Q: The target is a carboxypeptidase regulatory-like domain-containing protein from a Candidatus Rokubacteria bacterium.

Target sequence: MIQHRHLVTLGAAACVALSLGTAWGAELRGRMTLASGQPAANEAIQLKDKEIGRTDGAGAYLLNLPAGKHTLTVKGQPVDVQVSPNGSRQDVRLK

Starting nanobody: EVQLVESGGGVVQPGGSLRLSCVASRIKKGGDTLAWYRQTPGNQRDWLATITSGGSKAYADSVKGRFTVSRDNAKNTVYLQMNSLRPEDTALYYCRDVYTGYWGQGTLVTVSS

Predicted starting complex, target first:
Amino acid sequence: MIQHRHLVTLGAAACVALSLGTAWGAELRGRMTLASGQPAANEAIQLKDKEIGRTDGAGAYLLNLPAGKHTLTVKGQPVDVQVSPNGSRQDVRLK
Amino acid sequence: EVQLVESGGGVVQPGGSLRLSCVASRIKKGGDTLAWYRQTPGNQRDWLATITSGGSKAYADSVKGRFTVSRDNAKNTVYLQMNSLRPEDTALYYCRDVYTGYWGQGTLVTVSS
């Protein structure tokens, strides 16, 4: 019992130590597209006016956020997201 | 918490202009980014425009060139100037604090001949 938690804790601590700037995050991922349906490529993703991530050339993104509701900003548009503790996928179509 | 009060709605003819105001009152420190939305019955609220604390602005394609967002930080007020109004602009208009997600109660704009 304790030995299993010890190994998991070491693994979790190592993963957290390698994570850039987030200790409490769950993953949120997906793709963002423009209103046209084209990828929203290379767009800054902001939370409270700070860039926290960026879409790639295909519009794909990956963020670490605390579980719960967040309002991101992409191209000035507010984007509501829900992050579960086990990770979430949310695709976004911008207007 | 932030509280938001929209005003300035009314009835105007097509081609007319109207300026909406959103006064933000902060009970707790809130965000500085405000956004305007509108809603017609039976539909989700549609984003129109955003203004950041630094004055950066963004607009939905449907209103670009006709609507202008601005702010007066001394009055804690954000404005939406609406020009060249069309009947399809008839809606309930909302202000939103993007940091907290809070909404105002809305102000009604009716554009009719």

A: All structures and outcomes described here are computed predictions, not laboratory measurements.

Q: Numbering each chain sequentially, what does Val98Pro do in the binder's CDR3?

A: Val98 rests against the target's Pro78. With proline, predicted affinity falls, and the binder has no reliable placement. Proline restricts the backbone and lacks an amide hydrogen, so it may distort the loop.

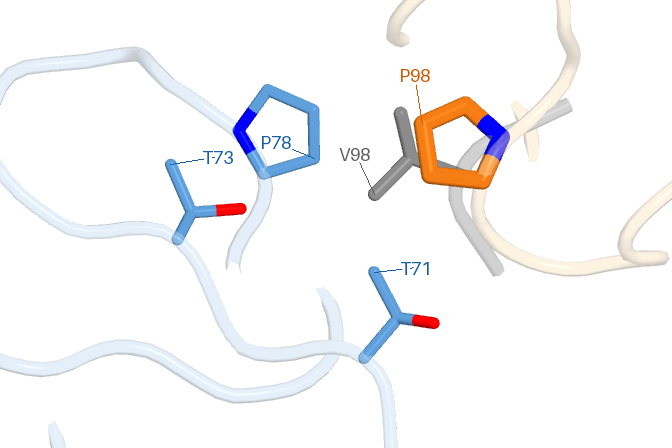
Val98Pro near target Thr71, Thr73 and Pro78, with the old side chain gray, the new one orange and target residues blue. These views use one predicted model apiece and draw its polar contacts as dashes; the text follows the consensus of the predictions, so the two can differ.

Q: What about Ala58Tyr in CDR2?

A: Ala58 touches the target's Gly76. The modelled interface improves greatly, and this variant becomes the parent, the design that further replacements build on. Tyr58 lies against both Lys75 and Gly76, probably covering a target loop that alanine only just reaches. Elsewhere, binder Ser53 and Arg96 gain hydrogen bonds to target Asp49 and Thr71 respectively, and binder Tyr99 meets target Leu47.

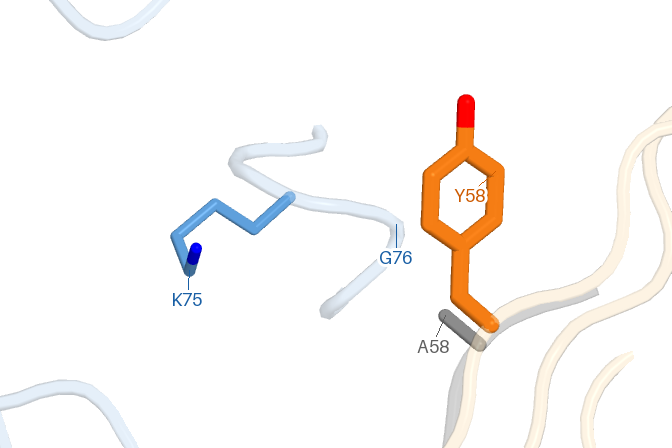
Ala58Tyr beside target Lys75 and Gly76.

Q: And Tyr58Trp at the same position?

A: Tyrosine covers the target's Lys75 and Gly76, and predicted affinity falls when tryptophan takes over. The larger ring touches the same residues, so the contacts do not explain the loss.

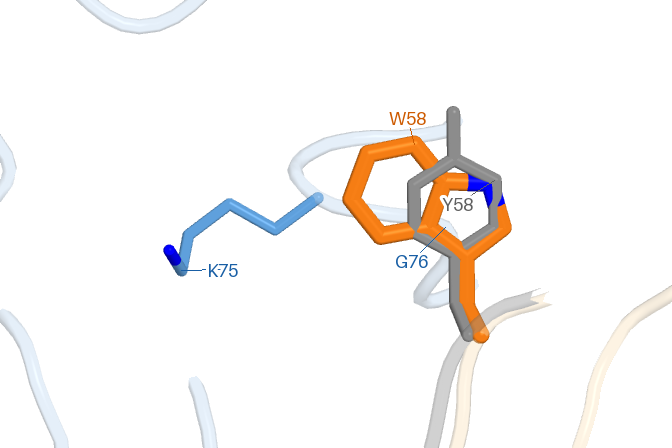
Tyr58Trp beside target Lys75 and Gly76.

Q: How do Ser53Lys in CDR2 and Tyr99Trp in CDR3 fare together?

A: Ser53 hydrogen-bonds to target Asp49. Tyr99 sits against target Leu47, Lys48, Thr71 and Thr73, with hydrogen bonds to Asp49 and Thr73. Predicted affinity rises, and both replacements enter the parent. Yet Lys53 only grazes Asp49, and Trp99 rests on just Lys48 and Asp49. These sparser contacts do not account for the gain, and neither replacement can be credited alone.

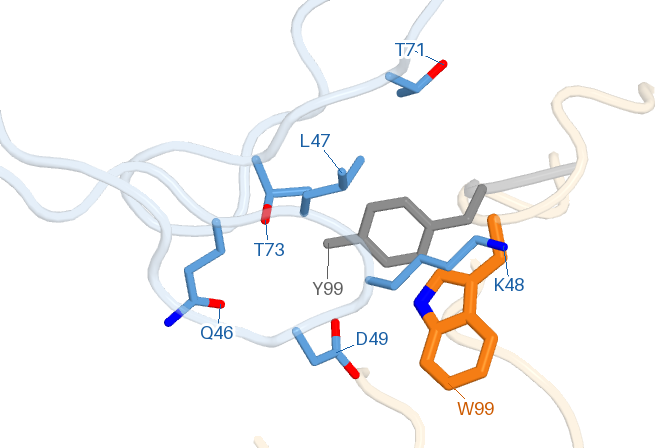
Tyr99Trp among target Leu47, Lys48, Asp49, Thr71 and Thr73.

Q: What happens with Thr33Ser in CDR1?

A: Thr33 forms a hydrogen bond with target Asp49. The modelled interface deteriorates, although serine keeps that bond. Threonine's extra methyl group may help hold the hydroxyl in position or support the surrounding loop.

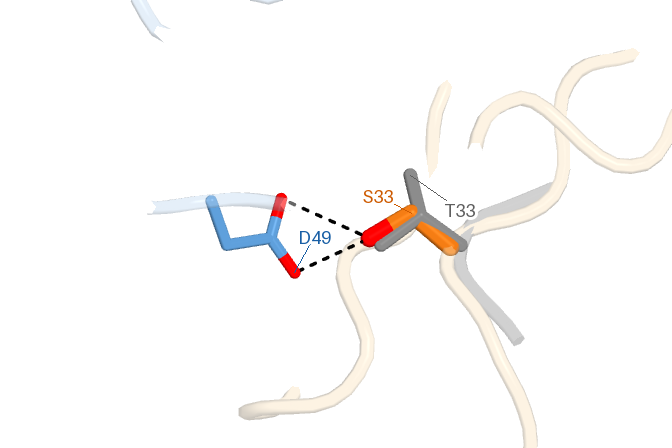
Thr33Ser next to target Asp49.

Q: Suppose Thr33His is combined with Val98Gln?

A: In the parent, Thr33 bonds to target Asp49 and Val98 leans on target Pro78. Predicted affinity falls sharply, and no dependable binding arrangement emerges. Histidine may crowd the aspartate, while glutamine brings a polar amide to a nonpolar contact, but their effects cannot be separated.

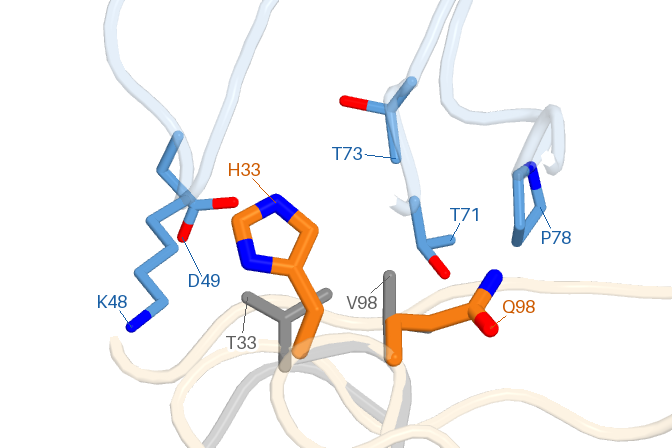
Thr33His and Val98Gln overlaid on the parent's pose, with target Lys48, Asp49, Thr71, Thr73 and Pro78.

Q: What does Trp99Arg do?

A: Trp99 lies against the target's Lys48 and Asp49. With arginine, the modelled interface deteriorates. The new side chain merely brushes Lys48, suggesting that a flexible, positive group is a poor substitute for a broad ring beside that lysine.

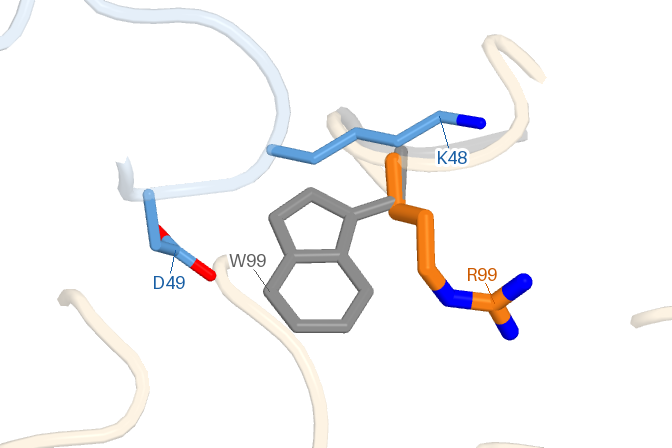
Trp99Arg near target Lys48 and Asp49.

Q: How about Thr33Ala with Thr52Ile in CDR2?

A: Both threonines meet target Asp49, Thr33 through a hydrogen bond and Thr52 through packing. There is a large fall in predicted affinity. Neither new residue keeps a stable contact with the target. Removing hydroxyls around a charged carboxylate is a plausible cause, though each replacement's share is unknown.

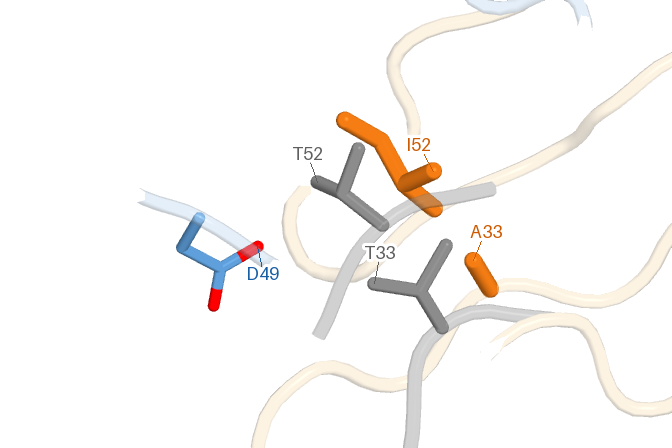
Thr33Ala and Thr52Ile around target Asp49.

Q: And Thr100Asn in CDR3?

A: Thr100 has no consistent contact with the target. The modelled interface improves, so Asn100 joins the parent. It makes no lasting contact either, but its neighbour Trp99 now also reaches target Leu47, Thr71 and Leu72. The effect is probably indirect, with asparagine favoring a loop shape that seats the ring more fully.

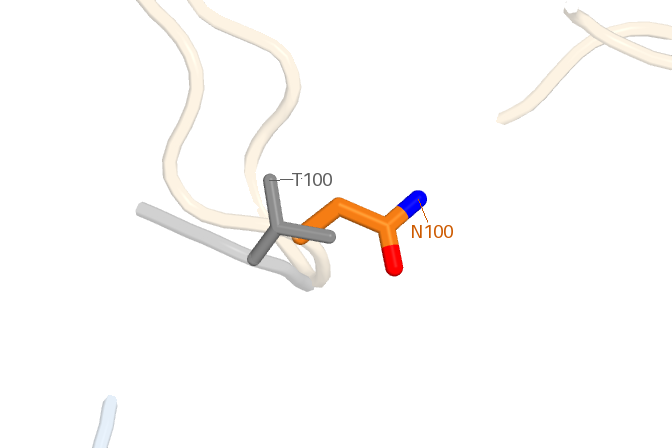
Thr100Asn, with no target residue near enough to be drawn.

Q: What comes of Ser56Thr in CDR2 together with Trp99Phe?

A: Ser56 has no regular partner on the target. Trp99 now spans target Leu47, Lys48, Asp49, Thr71, Leu72 and Thr73, and hydrogen-bonds to Asp49. Predicted affinity falls. Thr56 remains unengaged, and Phe99 touches only Lys48 and Thr73. Its smaller ring, which lacks a hydrogen-bond donor, may be responsible, but this variant does not isolate it.

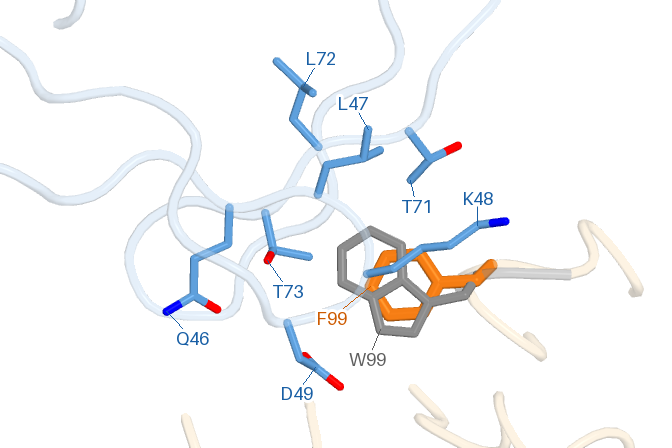
Trp99Phe against target Gln46 to Asp49 and Thr71 to Thr73.

Q: What if Trp99Phe is paired with Thr52Ser instead?

A: Thr52 only skims target Asp49, while Trp99 has its broad footprint and its bond to that residue. Here too the modelled interface deteriorates. Ser52 holds no stable contact, and Phe99 meets target Lys48, Asp49 and Thr73 without the hydrogen bond. Phenylalanine is common to both losses, which points toward it without proving the case.

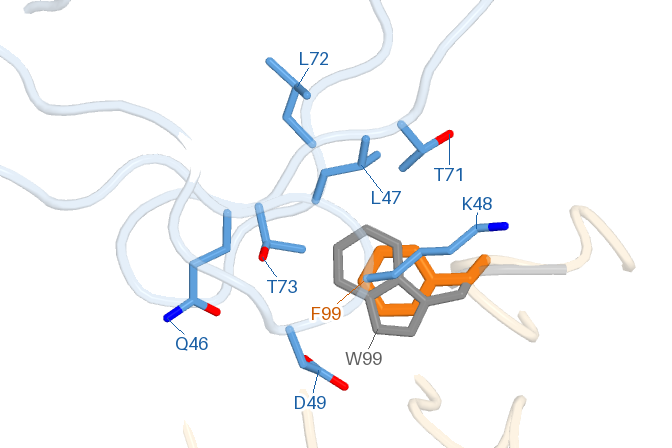
Trp99Phe with target residues including Lys48, Asp49 and Thr73.

Q: How does Val98Ile compare with the parent?

A: Valine contacts target Pro78, and predicted affinity falls with isoleucine. The longer side chain keeps Pro78 and adds target Thr71 and Thr73, so contacts alone do not explain the result. It may crowd a surface that binder Trp99 also uses.

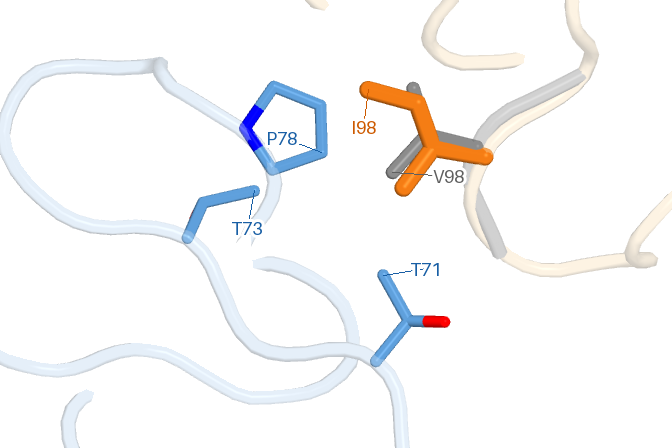
Val98Ile beside target Thr71, Thr73 and Pro78.

Q: What does Trp99Arg do now that Asn100 is present?

A: Trp99 covers the target from Leu47 to Asp49 and from Thr71 to Thr73. Again the modelled interface deteriorates. Arg99 forms a salt bridge with Asp49, but the ring's packing is gone, and binder Thr33 loses its hydrogen bond to that aspartate. The charge pair apparently cannot repay those losses.

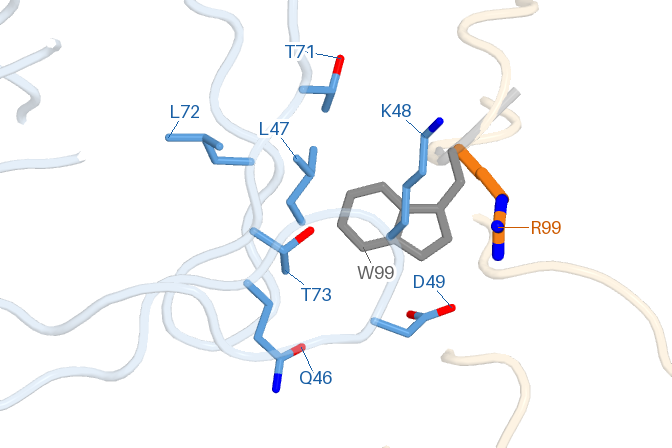
Trp99Arg against target Gln46 to Asp49 and Thr71 to Thr73.

Q: And Arg96Phe in CDR3?

A: Arg96 makes a salt bridge with target Asp80 and a hydrogen bond with target Thr71. Predicted affinity falls steeply, leaving the binder's position uncertain. Phenylalanine can supply neither interaction, which suggests that the arginine is a polar anchor.

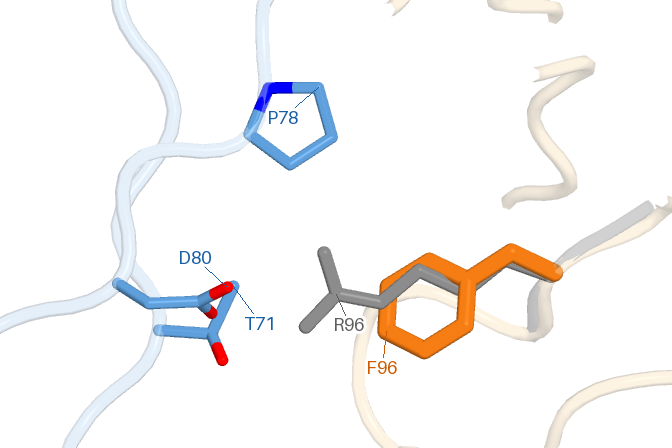
Arg96Phe overlaid on the parent's pose, with target Thr71, Pro78 and Asp80.

Q: What about Thr50Gln and Tyr58Glu, both in CDR2?

A: Thr50 hydrogen-bonds to the backbone of target Gly76, and Tyr58 lies over target Lys75 and Gly76. The modelled interface deteriorates severely, with no trustworthy arrangement of the complex. Glutamine may be too long for the backbone bond, and glutamate gives up the ring's packing, even though its charge complements Lys75. Either or both could be responsible.

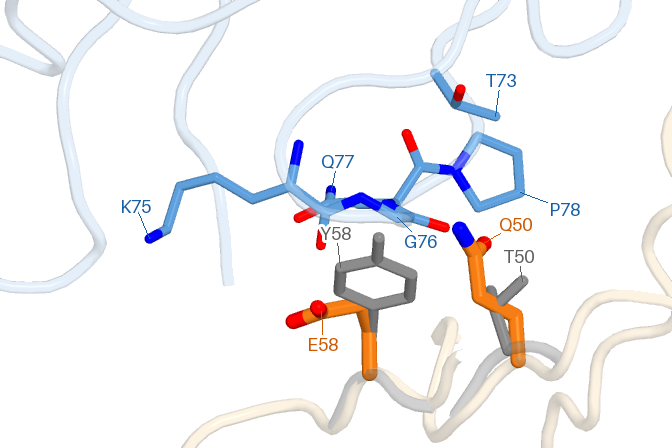
Thr50Gln and Tyr58Glu overlaid on the parent's pose, with target Thr73 and Lys75 to Pro78.

Q: What does Gly31Leu do in CDR1?

A: Gly31 makes no persistent contact with the target. Predicted affinity is essentially unchanged, and the parent keeps glycine. Leu31 finds no partner either, probably leaving its bulk unused. Binder Asp32 comes near the similarly charged target Asp49, with no evident net cost.

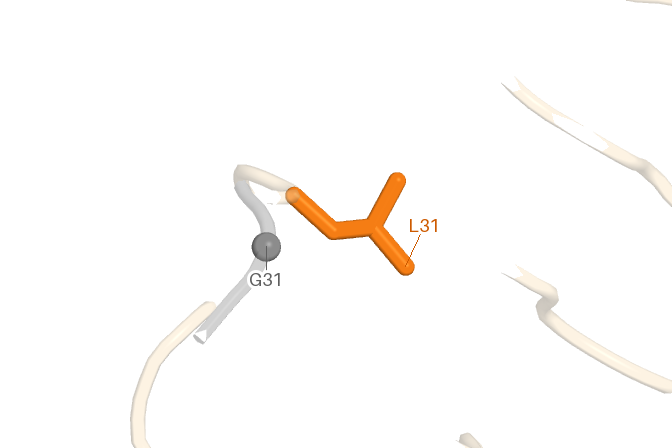
Gly31Leu, with no target residue close enough to show.

Q: And Val98Ser?

A: Val98 sits against target Pro78. With serine, predicted affinity falls a long way, and the binder cannot be placed with confidence. A small polar side chain probably fails to fill the nonpolar contact with the proline ring.

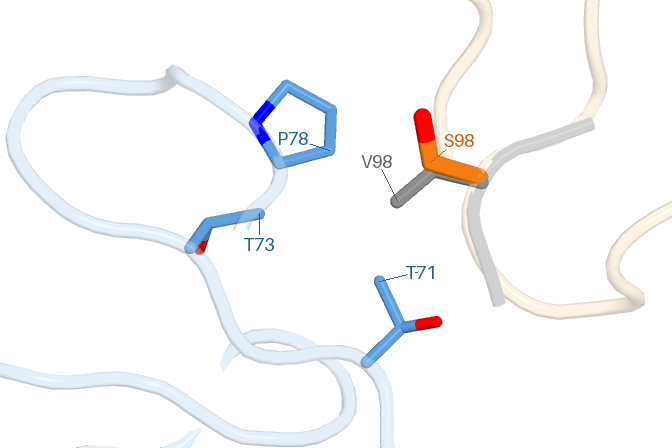
Val98Ser overlaid on the parent's pose, with target Thr71, Thr73 and Pro78.

Q: Which design comes out best overall?

A: It is the parent carrying Ser53Lys, Ala58Tyr, Tyr99Trp and Thr100Asn. Its predicted affinity is far above that of the starting nanobody, and its interface is modelled with confidence.

Final sequence: EVQLVESGGGVVQPGGSLRLSCVASRIKKGGDTLAWYRQTPGNQRDWLATITKGGSKYYADSVKGRFTVSRDNAKNTVYLQMNSLRPEDTALYYCRDVWNGYWGQGTLVTVSS

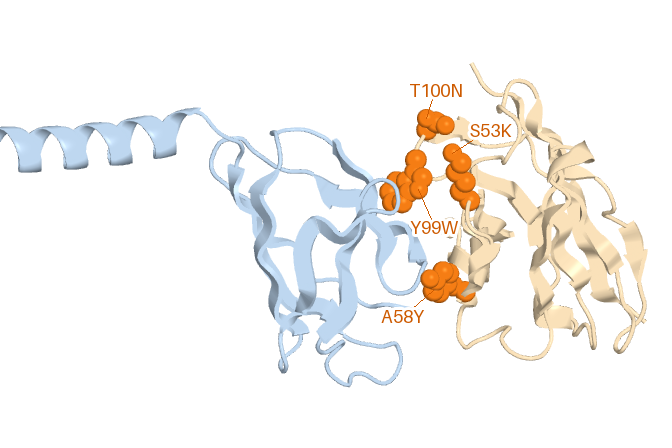
The whole final complex, with the target pale blue, the binder pale orange and side chains that differ from the start as orange spheres.

Q: What does this target want from a binder?

A: In CDR3, the predictions favor arginine at 96 to pair with target Asp80 and Thr71, and a compact nonpolar valine at 98 against target Pro78. They favor tryptophan at 99, spanning the target's Leu47 to Asp49 and Thr71 to Thr73, apparently helped by asparagine at 100.

In the other loops, they favor threonine at 33 for its bond to target Asp49, and tyrosine at 58 over target Lys75 and Gly76. Binder Thr50 bonds to the backbone of that glycine, though its contribution is never isolated. In the framework, Trp47 meets target Gln77 and Pro78, while Asp46 and Asp61 engage target Lys95, but no variant probes these positions.

The predictions argue against removing the charge at binder position 96, placing proline, polar or bulkier residues at 98, exchanging tryptophan for arginine or probably phenylalanine at 99, enlarging the ring at 58, or stripping hydroxyls from around target Asp49. Close fit appears to matter more than an added contact or a new salt bridge.